# Side-chain replacements in a minibinder against a tail assembly chaperone

The starting design was a 77-residue minibinder that laid two helices against its target, a tail assembly chaperone.

Starting design: NELFDRLMSYIAGMVEKLLKEVDSLKEMKKKLKRFKEDALLVIKYQGPPEEYEELKKEVEKQFDELIKFVEEKKKKK

Target: MEAIKLDIDTAVKLINDAIEERGEDYVYPKEPGRDCLYVHTDSVWDPDEEEYVYSEGTTPGCLVGLAFAKAGVPLEEFAPFEGSDAEALIDGFEAKGIVTDVDPKVKNLLYRAQFLQDSGSSWGQARKAAYAESLGCNPDGTMIDGN

Modelled complex:
Amino acid sequence: MEAIKLDIDTAVKLINDAIEERGEDYVYPKEPGRDCLYVHTDSVWDPDEEEYVYSEGTTPGCLVGLAFAKAGVPLEEFAPFEGSDAEALIDGFEAKGIVTDVDPKVKNLLYRAQFLQDSGSSWGQARKAAYAESLGCNPDGTMIDGN
Amino acid sequence: NELFDRLMSYIAGMVEKLLKEVDSLKEMKKKLKRFKEDALLVIKYQGPPEEYEELKKEVEKQFDELIKFVEEKKKKK
Repeated sequence: MEAIKLDIDTAVKLINDAIEERGEDYVYPKEPGRDCLYVHTDSVWDPDEEEYVYSEGTTPGCLVGLAFAKAGVPLEEFAPFEGSDAEALIDGFEAKGIVTDVDPKVKNLLYRAQFLQDSGSSWGQARKAAYAESLGCNPDGTMIDGN
Repeated sequence: NELFDRLMSYIAGMVEKLLKEVDSLKEMKKKLKRFKEDALLVIKYQGPPEEYEELKKEVEKQFDELIKFVEEKKKKK
């Protein structure tokens, strides 16, 4: 795959596309106090059916995982970084040539979106806060007029 | 306050994990400072605006206690 130029426009597109797929009100399901998973590879116990629900292979999990998966990153590339925050993931991808030209604001953006997701925010809420604080813009891309 | 309780529960879990993985008191304090900044963003964007100053004080108080707890854990090994 060709390296992903990780500038602001690309990061915004990837986040918006991930949220469009799962919805603004989507809350990533995880145990309280735990990190998200970029990729889901394990079966999940279904207490109602009393069985493991088999996923047909590896699927993108959290917001950052889905965003990079939609950009074409192979899902196996996430494995070394599970348990690490999005900044460490991006640094690792950059070292491997998966991403290039990384804007420092993008590292902040994805870290914040991940933290907000992991604290229990819906993806729409996470985007709103992360875009405002890291980029100074609304979810629709218009600039927040500070005056 | 459900938002505050959820947020501090998440933070407590992350701190417990990091105490096992990070040996340096300096690095732990650096991570706690960042977590406090992130917690305040959650309060700012998801909490009632009229409660922001009160919730901010509660977050700051909790992080002061977390720092003391971490200092005690790393001081005696």

Binder helix 1 ran from the target's G33–D35 loop to F115 and S119. Helix 2 covered target Y111, R112, F115 and L116, flanked by salt bridges from binder R34 to target E87 and binder K44 to target E133. All structures and binding effects here were computed, and only experiments could confirm them.

## 1. R34H+F35Y

Binder R34 paired with target E87 and leaned on Y111, while binder F35 grazed Y111 and F115. Computed binding went down, and the starting design was kept. The mutant could not be placed reliably on the target. Histidine, shorter and mostly neutral, probably could not sustain the salt bridge, although F35Y may have contributed.

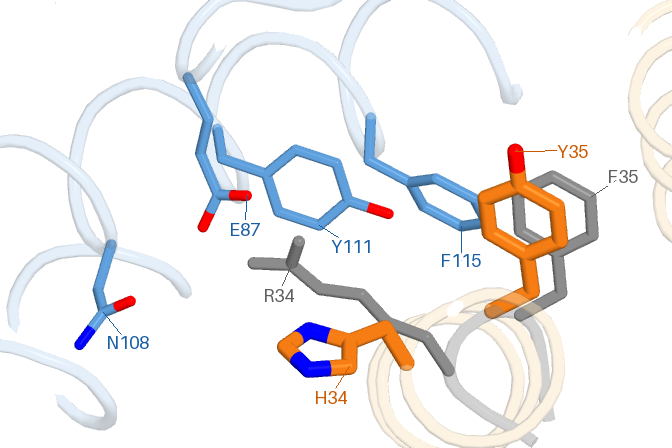
R34H+F35Y near target E87, Y111 and F115, with old side chains gray, new ones orange and target residues blue. Each close-up shows one of several predicted models, with close polar atoms joined by dashes; the text follows the consensus of the predictions, so the two can differ.

## 2. Y10N+G13H

Binder Y10 lay against target G33, F115, D118 and S119, whereas G13 only brushed G33. The modelled interface improved, and both replacements were carried forward. N10 hydrogen-bonded to target K30, and H13 settled against target G33 and R34, bonding to the G33 backbone and to D35. Binder M14 gained contact with F115, while binder R6 and D38 lost their bonds to S119 and Y111, respectively. A firmer hold on the loop may explain the gain, but neither replacement was tested alone.

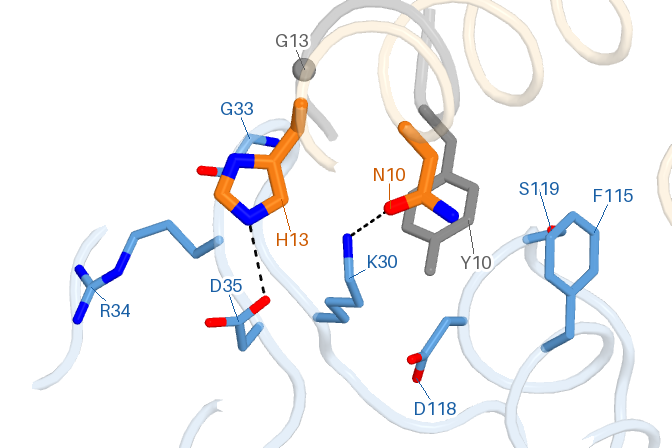
Y10N+G13H beside target K30, G33, R34, D35 and F115.

## 3. D38L+V42E

Binder D38 formed a salt bridge with target R112 and touched F115; binder V42 rested on F115, L116 and S119. The modelled interaction became far weaker, and the pair was discarded. No dependable binding arrangement emerged. Removing a charge pair and bringing a carboxylate onto a hydrophobic patch could each have been costly.

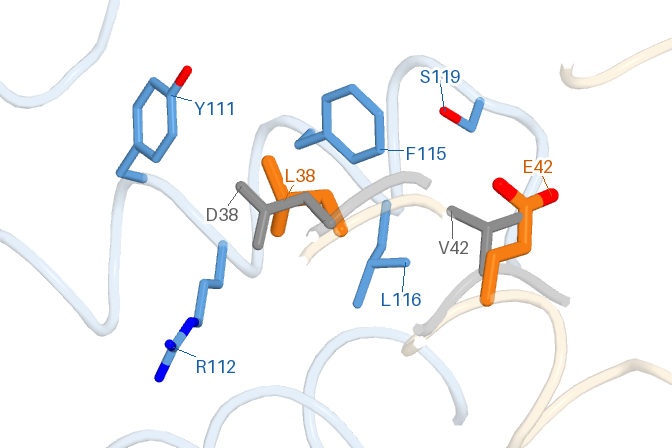
D38L+V42E with target R112, F115, L116 and S119.

## 4. H13S+Q46E

Binder H13 held the target's G33–D35 loop, and Q46 hydrogen-bonded to the backbone and side chain of target S121. Computed binding fell below that of the best design so far, which was retained. S13 made no lasting contact, E46 kept the side-chain bond to S121 but not the backbone one, and binder D38 lost its salt bridge. Serine was probably too short to reach the loop, and glutamate lacks glutamine's hydrogen-bond donor.

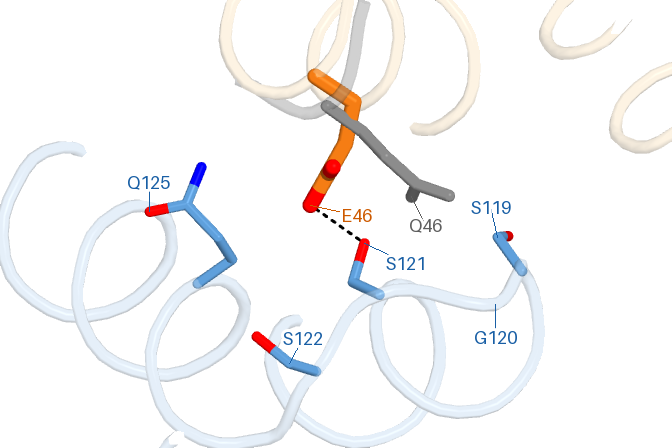
Q46E near target S119, S121 and Q125.

## 5. R34K

This replacement preserved the charge of binder R34, the partner of target E87 and Y111. The modelled interface deteriorated, so arginine stayed. K34 maintained both interactions, leaving the loss unexplained by contacts alone. Arginine's flat guanidinium group may fit better between a carboxylate and an aromatic ring.

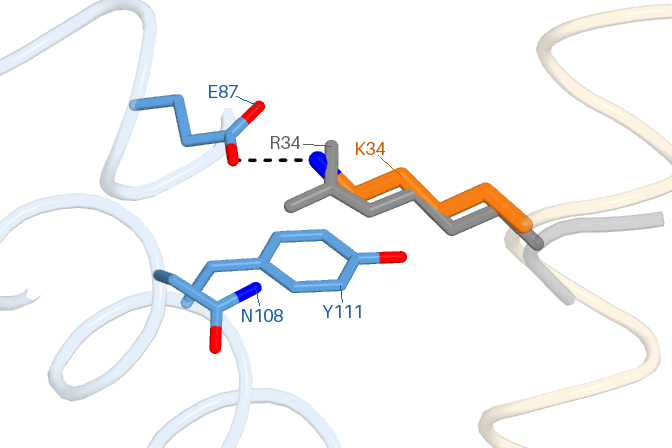
R34K beside target E87, N108 and Y111.

## 6. K17Y+Q46K

Binder K17 paired with target D35 and bonded to the G83 backbone, while Q46 engaged target S121. Computed binding dropped sharply, and neither replacement was kept. The mutant's placement was uncertain. Tyrosine could not supply a positive charge for D35, a plausible cause that could not be separated from the effect of Q46K.

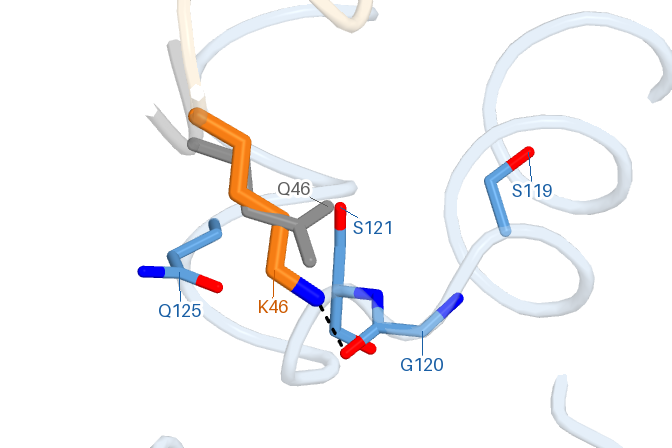
Q46K with target S119, G120, S121 and Q125.

## 7. K17R+Y45R

Arginine replaced both binder K17, which linked target D35 and G83, and binder Y45, which covered target A129 and E133 and hydrogen-bonded to the latter. A much weaker modelled interaction resulted, and the best design so far stood. No trustworthy complex was obtained. The small A129 side chain may need a ring over it, or arginine may fit the lysine's site poorly.

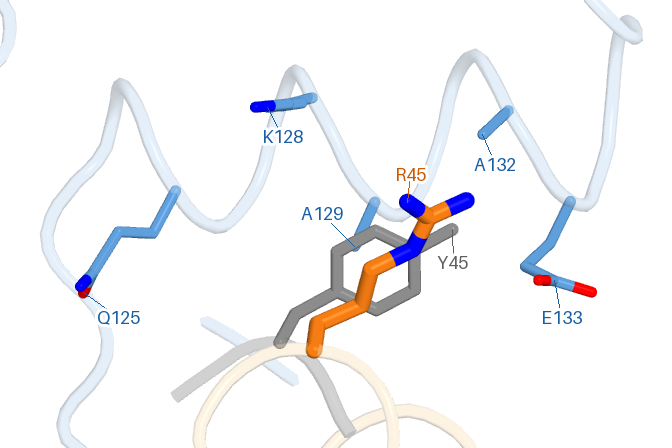
Y45R against target K128, A129, A132 and E133.

## 8. L41I

Binder L41 sat against target R112 and E133. Computed binding went up, making this mutant the best design so far. I41 touched the same residues, so the contacts offered no explanation. Branching closer to the backbone may have given a snugger fit.

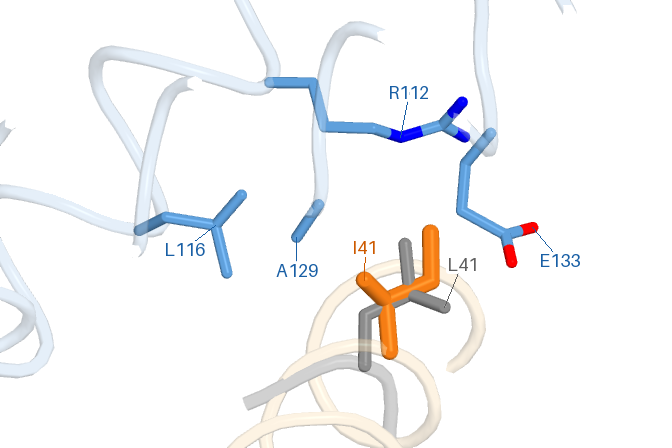
L41I among target R112, L116, A129 and E133.

## 9. M14Q+V42F

Binder M14 touched target F115, and V42 contacted F115, L116 and S119. The modelled interaction grew stronger, and both replacements were adopted. Q14 only skimmed target D35, while F42 lay on L116 and S119. Binder N10 gained contact with target D118 and a hydrogen bond to S119, and H13 added packing against D35. The larger ring or a resettling of helix 1 may have helped; the credit could not be divided.

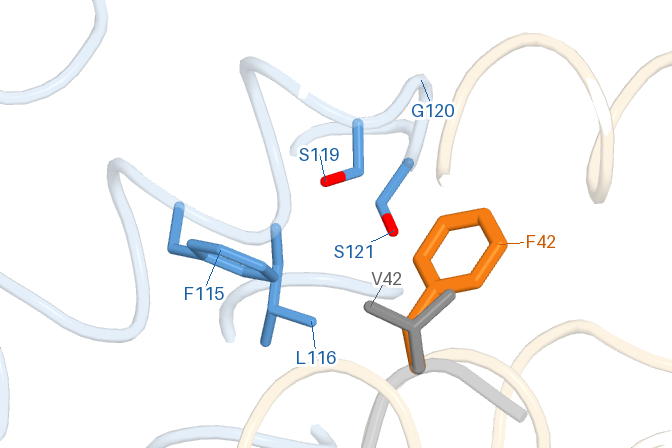
V42F near target F115, L116 and S119.

## 10. H13Y+Q46L

Binder H13 lay along target G33, R34 and D35, bonding to G33 and D35, and Q46 rested against target S121 and Q125. The modelled interface deteriorated severely, and the mutant was set aside. Y13 stayed on the loop without the G33 backbone bond, and L46 touched only Q125. The binder shifted, breaking the salt bridge from its D38 to target R112. Either the bulkier ring or the loss of the polar amide could have displaced it.

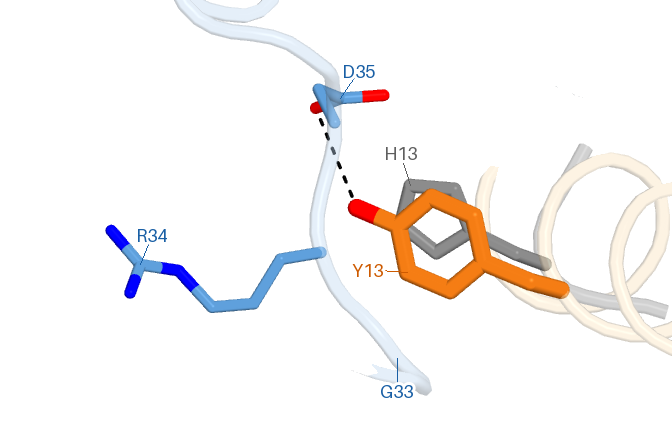
H13Y beside target G33, R34 and D35.

## 11. F42K

Binder F42 covered target L116 and S119. Computed binding was essentially unchanged, and phenylalanine remained. K42 preserved both contacts and added hydrogen bonds to target S121 and the S119 backbone. Its methylene chain apparently stood in for the ring, suggesting that aromaticity was not essential here.

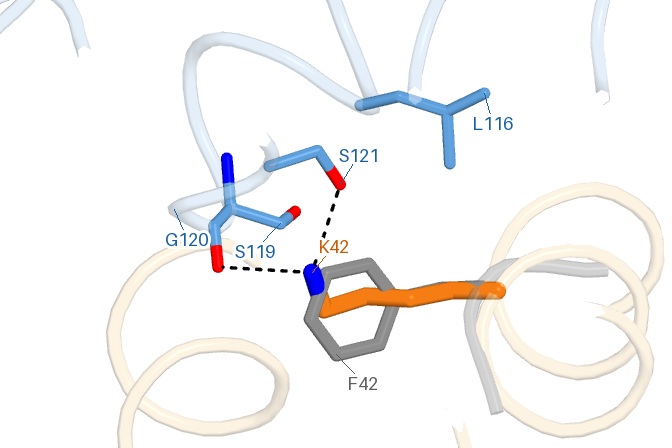
F42K with target L116, S119 and S121.

## 12. I11F+I41A

Binder I11 contacted target F115, and I41 fitted against R112 and E133. The modelled interaction weakened, so both isoleucines were retained. F11 found no stable partner, and A41 scarcely reached the surrounding target residues. Poorer packing at either site could account for the decline.

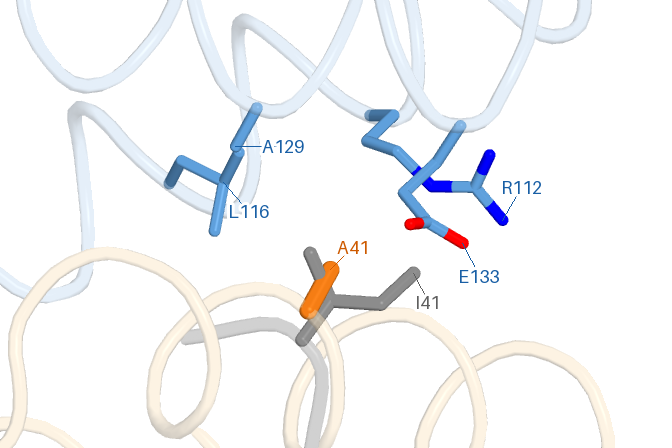
I41A among target R112, L116, A129 and E133.

## 13. A39R

Binder A39 made only glancing contact with target F115. With arginine there, computed binding went down, and the replacement was dropped. R39 pressed against F115, but binder I11 lost that ring and N10 lost target D118 and S119. The long side chain may have crowded helix 1 away from its partners.

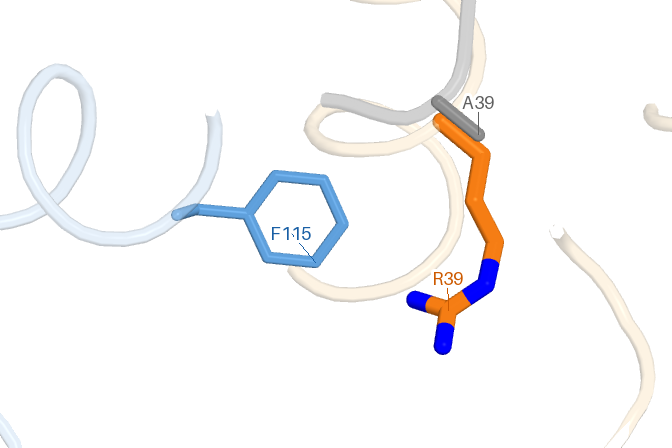
A39R next to target F115.

## 14. D38W

In the best design so far, D38 hydrogen-bonded to target Y111, paired with R112 and touched F115. The mutant showed a large fall in computed binding and was rejected. W38 lay against the same residues without the polar bonds. Bulk apparently could not replace a compact acid beside R112, consistent with the earlier mutant containing D38L.

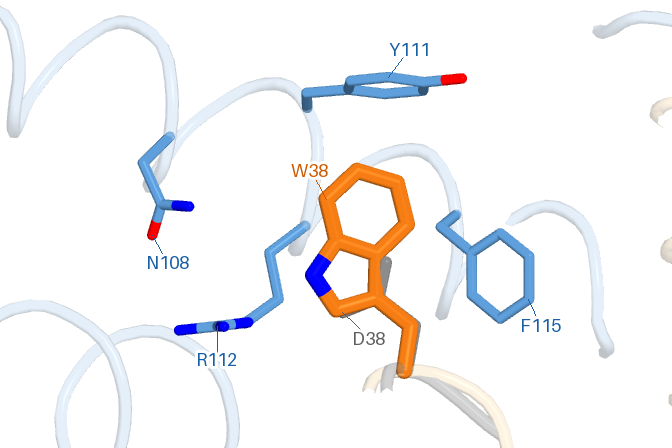
D38W against target Y111, R112 and F115.

## 15. A39I+I41L

Binder A39 lay at the fringe of target F115, and I41, here returned to leucine, contacted R112 and E133. The modelled interface deteriorated, and neither change was carried forward. I39 remained marginal, and L41 added contact with target A129. However, binder E37 and D38 lost their salt bridges to R112, and I11 left F115. The earlier advantage of I41 suggested that the reversion contributed, perhaps alongside crowding at position 39.

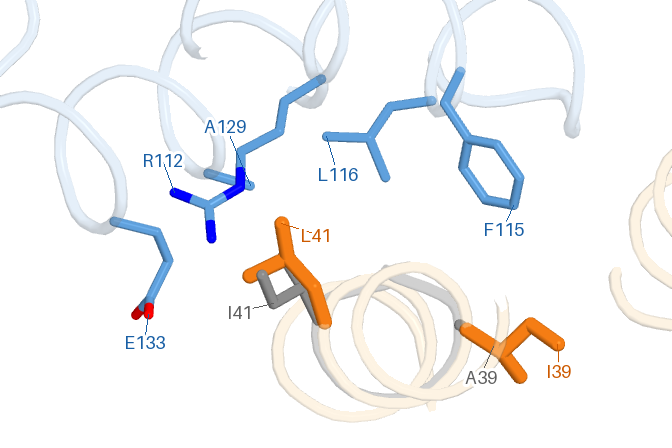
A39I+I41L near target R112, F115, A129 and E133.

## 16. A39S

This replacement added a hydroxyl to binder A39, at the edge of target F115. The modelled interaction strengthened, and the mutant became the best design so far. S39 still only grazed F115, and no new contact explained the gain. A small polar group may suit this margin without disturbing its neighbours.

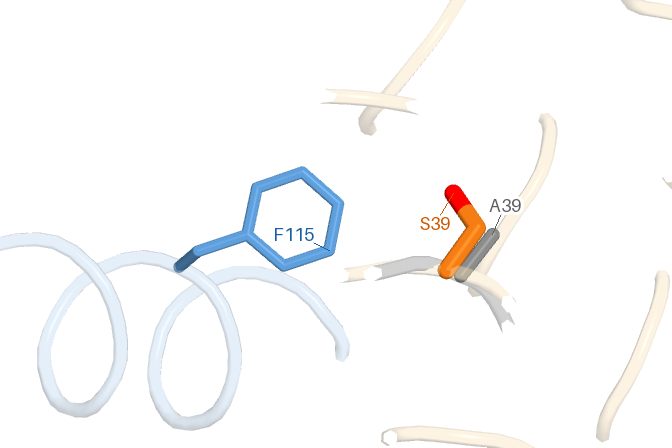
A39S next to target F115.

## 17. N10L

Binder N10 touched target D118 and hydrogen-bonded to S119. Computed binding declined, so asparagine was kept. L10 contacted F115, D118 and S119 but could not form the hydrogen bond, and binder Y45 lost contact with target K128. This polar spot probably suited an amide better than a hydrocarbon of similar size.

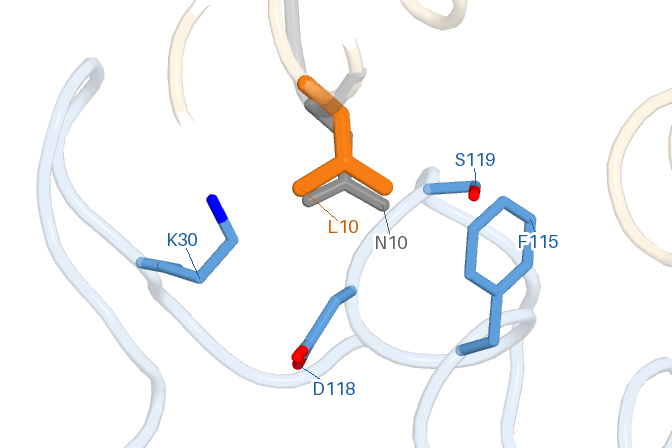
N10L with target K30, F115, D118 and S119.

## The final design and what the target wants

The best design overall carried Y10N+G13H+M14Q+A39S+L41I+V42F. Its computed binding was far above that of the starting design, and its interface was predicted with confidence.

Final design: NELFDRLMSNIAHQVEKLLKEVDSLKEMKKKLKRFKEDSLIFIKYQGPPEEYEELKKEVEKQFDELIKFVEEKKKKK

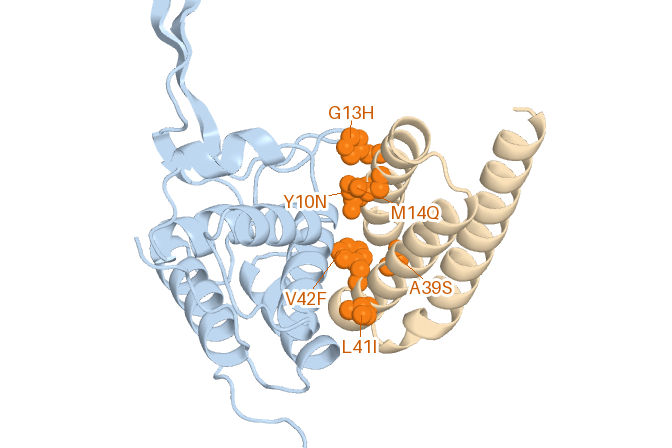
The final complex, with the target pale blue, the binder pale orange and side chains that differ from the start as orange spheres.

The predictions favor a hydrophobic centre surrounded by well-matched polar groups. In the centre, binder L7 and I11 meet target F115, while I41 and F42 cover L116. Isoleucine is preferred to leucine at position 41, and position 42 accepts phenylalanine or lysine. Neighbouring position 39 does best with a small serine.

Around this centre, the models favor aspartate at binder position 38 for target R112, arginine at 34 for E87 and Y111, and asparagine at 10 for S119. Paired replacements lend less direct support to binder H13 and K17 at the target's D35 loop, Y45 over A129 and E133, and Q46 beside S121 and Q125. Binder K31 and K44 add salt bridges to target D85 and E133 but were never varied.

The predictions argue against bulk at binder position 39 and against trading salt bridges or hydrogen bonds for hydrophobic contact, especially at position 38. More tentatively, they disfavor alanine at 41, a large ring at 11 and an acid at 42.